Interviewer: The target is the addiction module antidote protein from Vibrio: MKETIEKINQAIERCEHQELAYQVGKIAREKGMSHLADKTGLSRETLYRTLSRKGNPCLKTVLVVMNELGLKLSCDQSS

The starting antibody Fv is: VH: QVQLVQSGAEVKKPGASVKVSCKASGYTFTDLDIHWVRQAPGQGLEWMGYILPSDGDTKYNEKFRGKATMTSDTSASTAYMELSSLRSDDTAVYYCARESFPNDIMDYWGQGTTVTVSS VL: DIVMTQSPSTLSASVGDRVTITCKASQDIYDHLAWYQQKPGKAPKLLISDASSLQSGVPSRFSGSGSGTEFTLTISSLQPDDFATYFCQQDLSLTLTFGQGTKLEIK

This is the structural model for those sequences.
């Protein structure tokens, strides 16, 4: 979990959307894909497709999924 | 219990075609890609491509483009791979395998289908 | 394509030996590396994912390490059941590639 969160932050910092989807997908698998689909209102097809290494999730999907997984996004001003 | 069961061995003549089946059970067939992997006698593993059963999306290794055609039948939970214009160097064991989410590794494999092409 | 090169091609060892197999990638693949075991006449079996994550039901004598371009599979105490061919596979690219294999022969 902690290592995966570090990789998520790195993917965001590097603008690597496929790595972000992959790392979020690892957490989603641990929590259960059917449960996540039920809680988010997203289809199982959408979740499997967009959270894989092949995925290109839209921003809405990323925000909704991460929120249900208990992950918080924040931003800081860079110098 | 996840299981992939492939069709039986085939003996074909050059120029013919063959269609190998892969019946999946123990999981939701439309959730995960099915990969196809070739192993020629005494050789290593070669990735041929995948199909996503939910929409039929495919990706082929360029080496097999035009040789292999991957399809699926979601009502039968079965993936298919057809090899066309068979040559003797198409003699190999052909495996289907289920993708592990979220990476592209193969966690469950079929038993393999031996295709022999001889004159 | 990302080329995966295994060494050695063949390895002979005795029961109880510590065995190490190496896999090198032609470019940085981070930790996107899997290891498979294949016994004669059987399908490959997934042993390790993400370079070091041991699959359920795989004996703890198997371990994986490495990142970037160089990876190792280690068997800490070789057992008779470990006679097999081992393959690495990268999944960083959507065009998946395997190493050429390492045949482990038990003396």
């Amino acid at each position: 979990m902690k290592e995966t969160i570090e990789k998520i932050n790195q993917a965001i910092e590097r603008c690597e959307h496929q790595e972000l989807a992959y790392q979020v997908g690892k957490i989603a698998r641990e929590k259960g894909m059917s449960h996540l689909a039920d809680k988010t209102g997203l289809s199982r097809e959408t979740l499997y497709r967009t959270l894989s290494r092949k995925g290109n999730p839209c921003l809405k999907t990323v925000l909704v999924v991460m929120n249900e997984l208990g992950l918080k996004l924040s931003c800081d001003q860079s110098s | 219990q996840v299981q992939l069961v492939q069709s039986g061995a085939e003996v074909k003549k050059p120029g013919a075609s063959v269609k190998v089946s892969c019946k999946a059970s123990g999981y939701t067939f439309t959730d995960l890609d099915i990969h196809w992997v070739r192993q020629a006698p005494g050789q290593g593993l070669e990735w041929m491509g995948y199909i996503l059963p939910s929409d039929g999306d495919t990706k082929y290794n360029e080496k097999f483009r035009g040789k292999a055609t991957m399809t699926s039948d979601t009502s039968a939970s079965t993936a298919y791979m057809e090899l066309s214009s068979l040559r003797s160097d198409d003699t190999a064991v052909y495996y289907c395998a289920r993708e592990s989410f979220p990476n592209d590794i193969m966690d469950y494999w079929g038993q393999g289908t031996t295709v022999t092409v001889s004159s | 394509d990302i080329v995966m090169t295994q060494s050695p091609s063949t390895l002979s060892a005795s029961v109880g030996d510590r065995v190490t197999i190496t896999c090198k990638a032609s470019q940085d693949i981070y930790d996107h590396l899997a290891w498979y075991q294949q016994k004669p006449g059987k399908a490959p079996k997934l042993l390790i994912s993400d370079a070091s994550s041991l699959q359920s039901g795989v004996p703890s004598r198997f371990s994986g390490s490495g990142s970037g371009t160089e990876f190792t599979l280690t068997i800490s105490s070789l057992q008779p059941d470990d006679f097999a061919t081992y393959f690495c596979q990268q999944d960083l690219s959507l065009t998946l590639t395997f190493g050429q294999g390492t045949k482990l022969e038990i003396k």

Designer: Every structure and binding outcome here is a prediction from a modelled interface, not a measurement.

Interviewer: Numbering each chain sequentially, what does heavy S100K/F101Y do in CDR-H3?

Designer: Predicted affinity falls relative to the start. The swaps add a positive charge and a ring hydroxyl, but neither design has a reliable placement on the target, so contacts cannot explain the loss. The start remains the current lead.

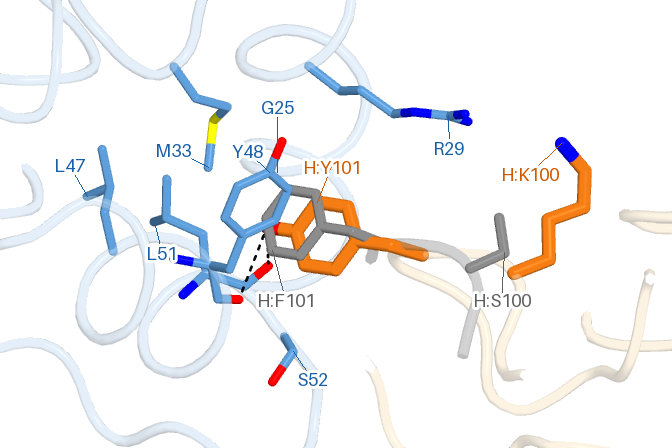
Heavy S100K/F101Y is shown near target Arg29, Met33 and Tyr48, with old side chains gray, new ones orange and target residues blue. The close-ups each come from a single predicted structure, whose polar contacts are dashed; some don't hold up in repeat predictions, and the text doesn't count them.

Interviewer: What about heavy L32F in CDR-H1 with light S93T in CDR-L3?

Designer: That pair is expected to hurt. Both side chains grow, but how the antibody sits is still uncertain, leaving the cause open.

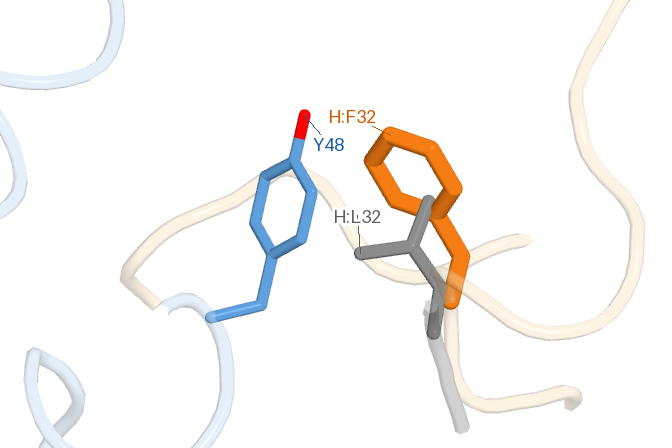
Heavy L32F is shown with target Tyr48.

Interviewer: And heavy D55N in CDR-H2 with light L92R in CDR-L3?

Designer: The modelled interaction gets much stronger, and this candidate becomes the current lead. A credible binding arrangement now emerges, with light Arg92 forming a salt bridge to target Glu19, which leucine could not do. Heavy Asn55 has no consistent partner, though removing a negative charge there may also contribute.

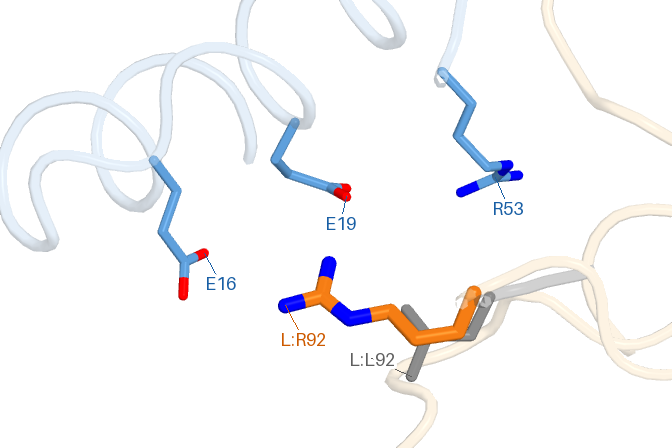
Light L92R appears with target Glu16, Glu19 and Arg53.

Interviewer: How does heavy L52F/D104L, in CDR-H2 and CDR-H3, compare with that?

Designer: Predicted affinity increases, and both swaps carry forward. Heavy Leu52 had no lasting contact, whereas the larger phenylalanine rests against target Glu45 and Arg49. Heavy 104 gives up its salt bridge to target Lys54, but as leucine it lies along both Arg53 and Lys54. Nearby, heavy Pro102 reaches target Ser52, and heavy Asn103 hydrogen-bonds to target Tyr22. Long charged side chains have hydrocarbon stems, and covering them may repay the lost bridge.

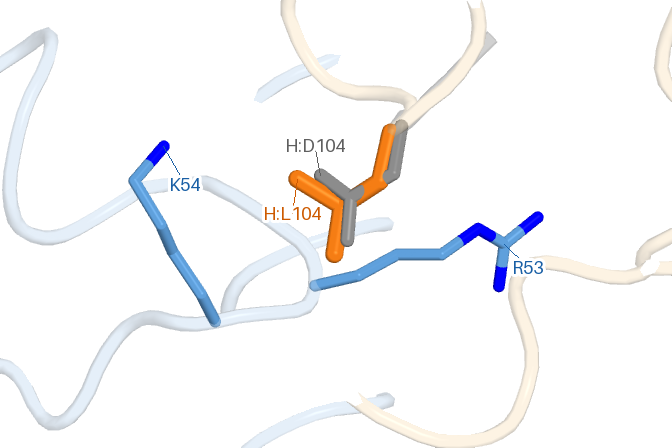
Heavy D104L is drawn beside target Arg53 and Lys54.

Interviewer: What happens with heavy L104Y plus light Y30M in CDR-L1?

Designer: The modelled interaction gets weaker. Heavy Tyr104 keeps leucine's neighbors and adds target Ser52. However, light Tyr30 hydrogen-bonded to target Glu16 and lay against Glu16 and Glu19, while methionine retains only Glu19. Light Arg92 also loses its bridge to that glutamate. The losses at this acidic patch plausibly outweigh the extra packing.

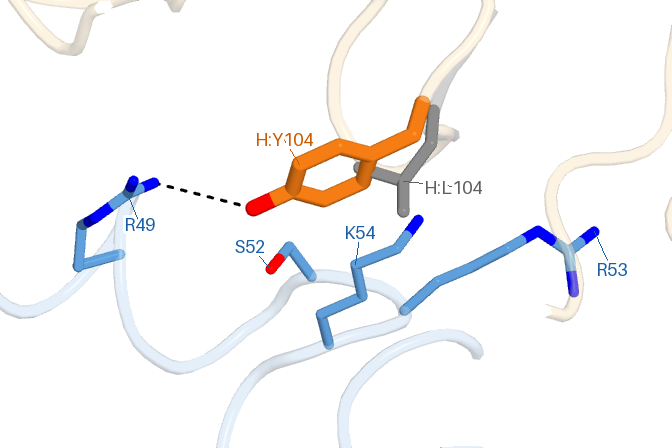
Heavy L104Y appears among target Arg49, Ser52, Arg53 and Lys54.

Interviewer: How about light D31E/D91A, in CDR-L1 and CDR-L3?

Designer: Predicted affinity falls sharply. In the current lead, light Asp31 pairs with target Lys7, and light Asp91 with target Arg53. Glutamate lengthens one acid and alanine removes the other, so either bridge could suffer, but the candidate's placement is too uncertain to tell.

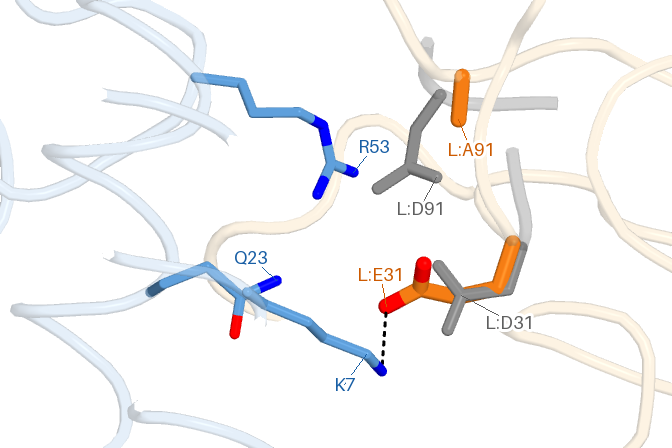
Light D31E/D91A is shown with target Lys7, Gln23 and Arg53.

Interviewer: And heavy N55D/L104P?

Designer: It is computed to be unfavorable. Heavy Asn55 only grazed target Glu45 and Arg49; aspartate bridges to the arginine but brings its negative charge near the glutamate. Heavy Pro104 still meets target Arg53 and Lys54, yet heavy Pro102 loses target Ser52. Repulsion or a stiffened loop could be responsible.

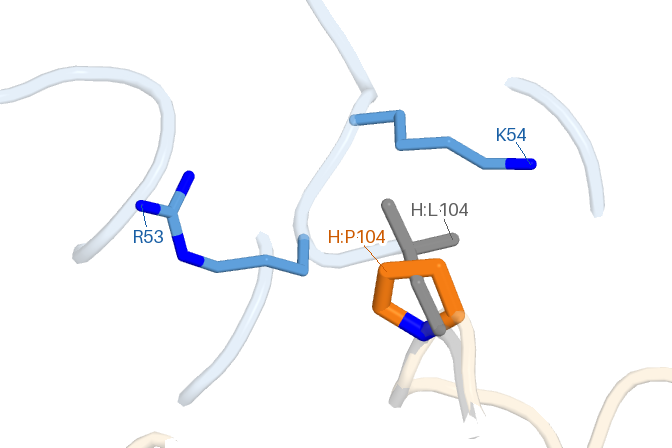
Heavy L104P is drawn with target Arg53 and Lys54.

Interviewer: What does heavy F52K/P102Y do?

Designer: Predicted affinity decreases. Heavy Lys52 trades the ring's packing for a like charge near target Lys54. Heavy Pro102 nestled against target Tyr22, Gly25, Lys26, Arg29 and Ser52; tyrosine keeps the backbone hydrogen bond to Arg53 but leans on just Arg29 and Tyr48. The antibody shifts, and although light Asp28 gains a bridge to target Arg14, heavy Asp31 loses target Arg44 and Tyr48.

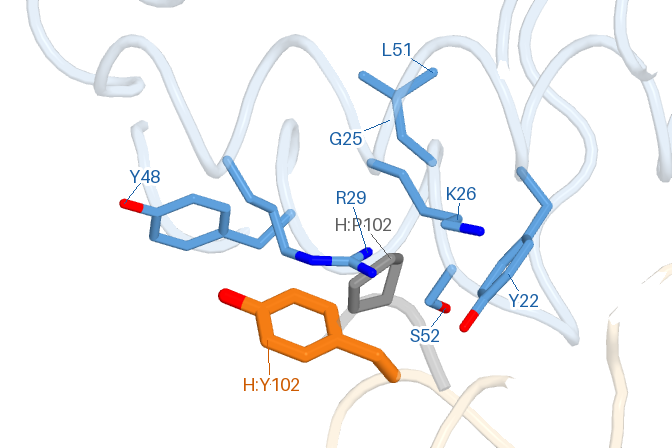
Heavy P102Y appears with target Tyr22, Gly25, Arg29 and Tyr48.

Interviewer: How does heavy D31M in CDR-H1 fare with light D91Y?

Designer: The combination is expected to hurt badly. Heavy Met31 touches target Arg44 and Glu45 but forfeits aspartate's bridge to Arg44 and its contact with Tyr48. Light Tyr91 has a backbone hydrogen bond to target Arg53 in place of a salt bridge. Neutralizing acids that face arginines probably contributes, and heavy Phe52, Pro102 and Asn103 lose contacts too.

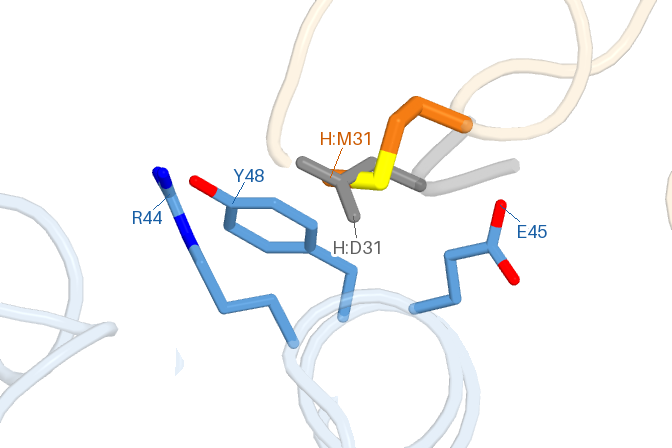
Heavy D31M is shown near target Arg44, Glu45 and Tyr48.

Interviewer: What if heavy P102Y comes with light H32R, in CDR-L1?

Designer: The modelled interaction gets far weaker, with no dependable arrangement left. Light His32 hydrogen-bonded to both target Glu19 and Arg53. Arginine might repel the latter, while tyrosine might crowd the space heavy Pro102 occupied.

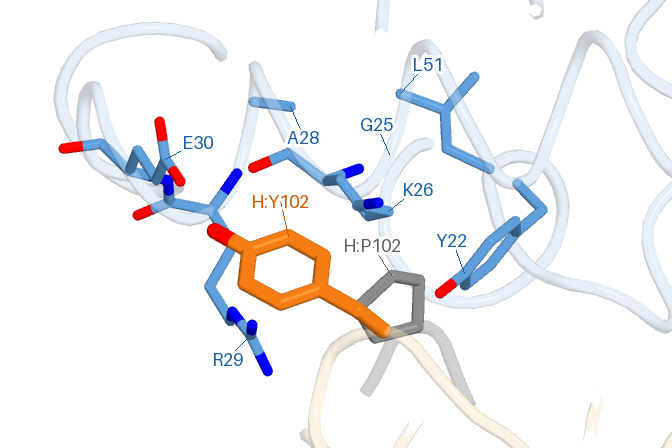
Heavy P102Y is overlaid on the earlier design's pose, near target Tyr22, Gly25, Lys26 and Arg29.

Interviewer: And heavy S100Y/N103S, both in CDR-H3?

Designer: Predicted affinity rises, making this the current lead. Heavy Ser100 hardly reached target Arg29, whereas tyrosine lies against it, a pairing that often suits aromatic rings and arginine. Heavy Ser103 gives up asparagine's hydrogen bond and packing with target Tyr22, while light Asp50 gains a salt bridge to target Lys26. The smaller residue may let the chains settle, but neither swap can be credited alone.

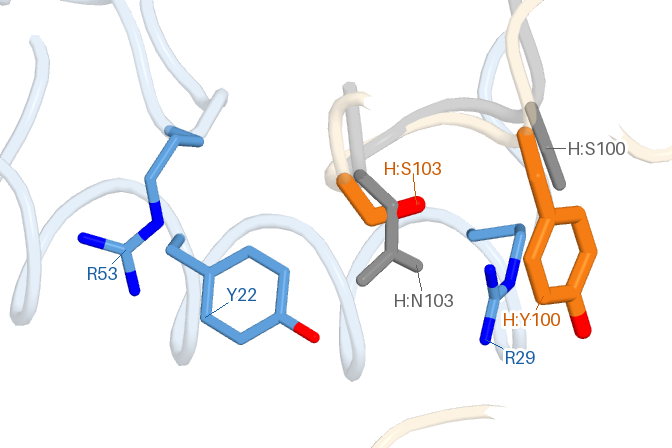
Heavy S100Y/N103S is drawn with target Tyr22, Arg29 and Arg53.

Interviewer: From there, what about heavy F101Y/S103G?

Designer: Predicted affinity is essentially unchanged, so the current lead stays. Heavy Phe101 sits among target Gly25, Arg29, Met33, Tyr48, Leu51 and Ser52. Tyrosine keeps most of that, dropping Ser52 and hydrogen-bonding to the Leu51 backbone. Heavy Gly103, like serine, only brushes the target. The gains and losses seem to cancel.

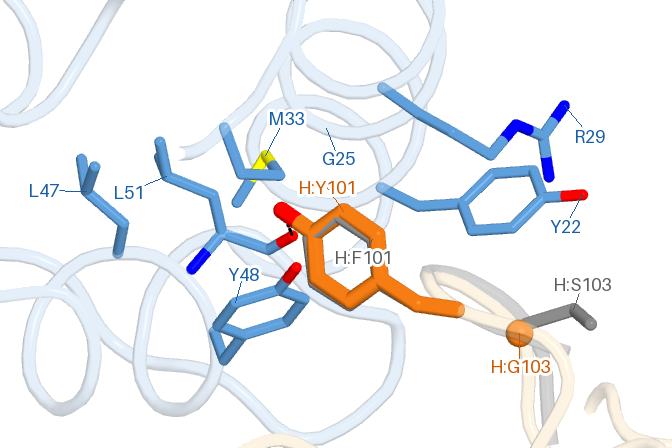
Heavy F101Y/S103G appears with target Tyr22, Met33, Tyr48 and Leu51.

Interviewer: What comes of heavy F52Y with light D91L?

Designer: They are computed to be strongly unfavorable. The antibody moves, and heavy Tyr52 loses phenylalanine's hold on target Glu45 and Arg49. Light Asp91, which makes a backbone hydrogen bond to target Arg53 in the current lead, becomes a leucine that merely skims target Arg29. Either the added hydroxyl or the missing acid could drive the move.

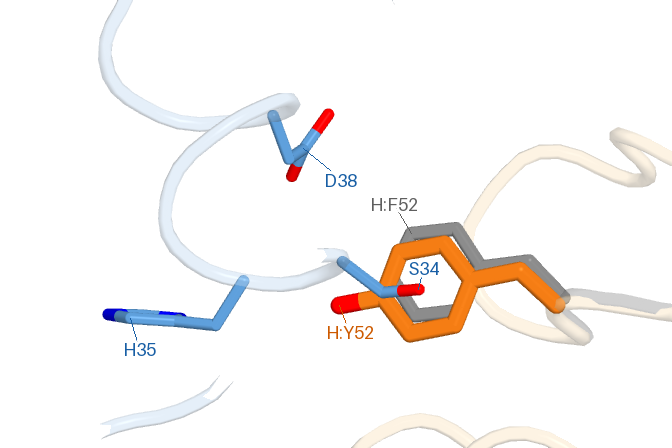
Heavy F52Y is shown near target Ser34, His35 and Asp38, with the old binder overlaid on the new pose.

Interviewer: And heavy P102L/S103W?

Designer: Predicted affinity decreases steeply, and the complex can no longer be modelled with confidence. Heavy Pro102 fitted against the target helix at Gly25, with heavy Ser103 at the edge of target Tyr22. Bulkier residues may not fit that turn.

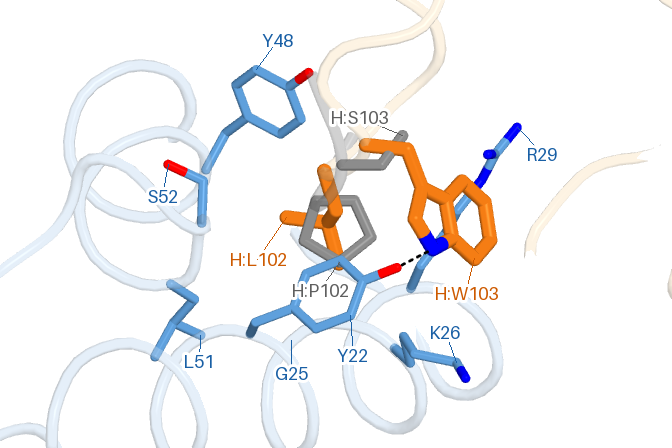
Heavy P102L/S103W is drawn among target Tyr22, Gly25, Lys26 and Ser52.

Interviewer: How does heavy P102T do alongside light Y30R?

Designer: That candidate is expected to hurt greatly, and its position on the target is unclear. Threonine lacks proline's backbone constraint, and arginine removes the ring that lay on target Glu16 and Glu19. An opposite charge for those acids is apparently not enough here.

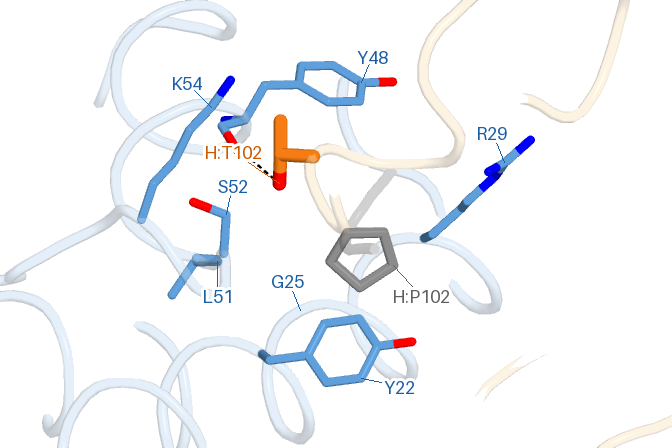
Heavy P102T appears near target Tyr22, Gly25, Arg29 and Ser52.

Interviewer: What about light Y30D/L94Y, in CDR-L1 and CDR-L3?

Designer: The modelled interaction gets weaker. Light Tyr30 engaged target Glu16 and Glu19, and light Leu94 rested on target Lys54; neither replacement keeps a stable contact. Aspartate seems poorly matched to an acidic patch, and tyrosine may not fit where leucine did.

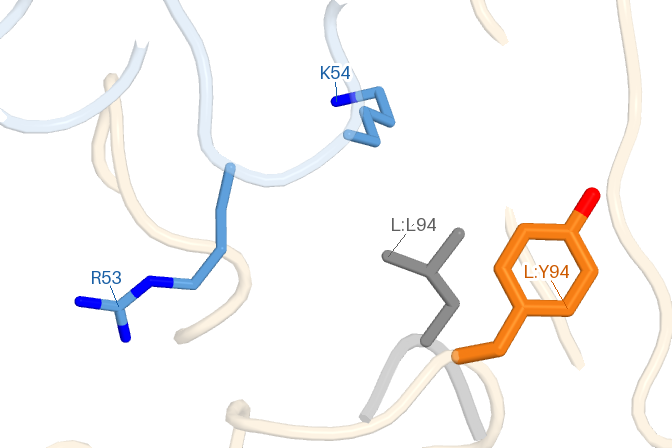
Light L94Y is shown with target Arg53 and Lys54.

Interviewer: And heavy P102W with light H32D?

Designer: Predicted affinity falls a long way, leaving no trustworthy geometry. Tryptophan may overfill the proline's site beside target Gly25. Light His32 linked target Glu19 and Arg53 and touched Tyr22, whereas aspartate lacks the ring and could repel the glutamate.

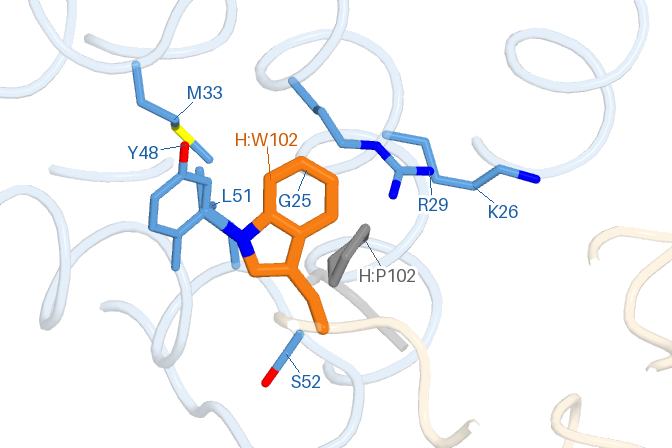
Heavy P102W is drawn with target Gly25, Arg29, Met33 and Tyr48.

Interviewer: What does heavy S103I with light H32M give?

Designer: A much weaker modelled interaction. Heavy Ile103 meets target Tyr22 more fully than serine did. Light Met32 still touches target Arg53, but loses histidine's hydrogen bonds and its contact with Tyr22, and light Tyr30 stops packing against target Glu16. The missing polar links are a plausible cause.

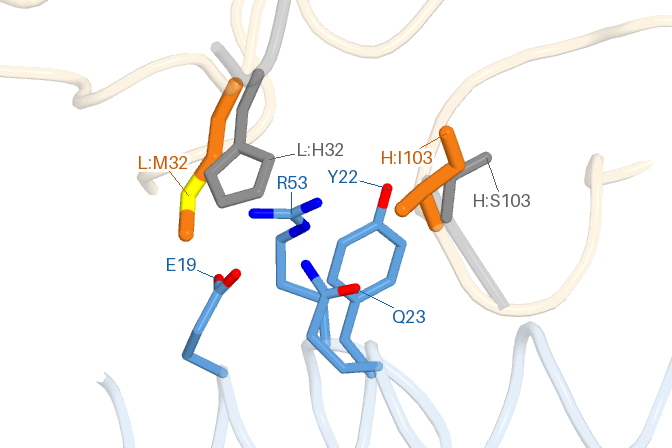
Heavy S103I and light H32M appear with target Glu19, Tyr22, Gln23 and Arg53.

Interviewer: Which candidate ranks highest overall?

Designer: The one carrying heavy L52F/D55N/S100Y/N103S/D104L and light L92R. Its predicted affinity is far above the start's, with moderate confidence in the interface. Its sequence is: VH: QVQLVQSGAEVKKPGASVKVSCKASGYTFTDLDIHWVRQAPGQGLEWMGYIFPSNGDTKYNEKFRGKATMTSDTSASTAYMELSSLRSDDTAVYYCAREYFPSLIMDYWGQGTTVTVSS VL: DIVMTQSPSTLSASVGDRVTITCKASQDIYDHLAWYQQKPGKAPKLLISDASSLQSGVPSRFSGSGSGTEFTLTISSLQPDDFATYFCQQDRSLTLTFGQGTKLEIK

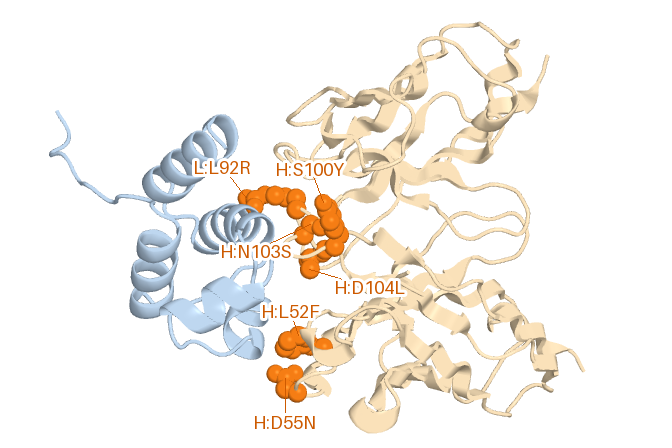
The whole final complex shows the target in pale blue, the binder in pale orange and side chains differing from the start as orange spheres.

Interviewer: What does this target want from a binder?

Designer: The predictions favor a CDR-H3 with an aromatic ring at heavy 101 near target Met33 and Tyr48, proline at heavy 102 against target Gly25, and a small residue at heavy 103. Around that core, they favor rings and leucines lying along charged side chains: heavy Tyr100 on target Arg29, heavy Phe52 on target Glu45 and Arg49, and heavy Leu104 and light Leu94 on target Lys54.

They also favor locally matched charges. Heavy Asp31 faces target Arg44, heavy Asp33 and Glu99 face target Lys54, and light Asp31, Asp50 and Asp91 meet target Lys7, Lys26 and Arg53, respectively. The target's acidic Glu16 and Glu19 take hydrogen bonds from light Tyr30 and His32, while light Arg92 bridges to target Glu16 in the final model.

The changes to avoid appear to be replacing heavy Pro102, removing the polar rings at light 30 and 32, and neutralizing heavy Asp31 or light Asp91. Because the swaps come in pairs, each single-position preference remains an inference.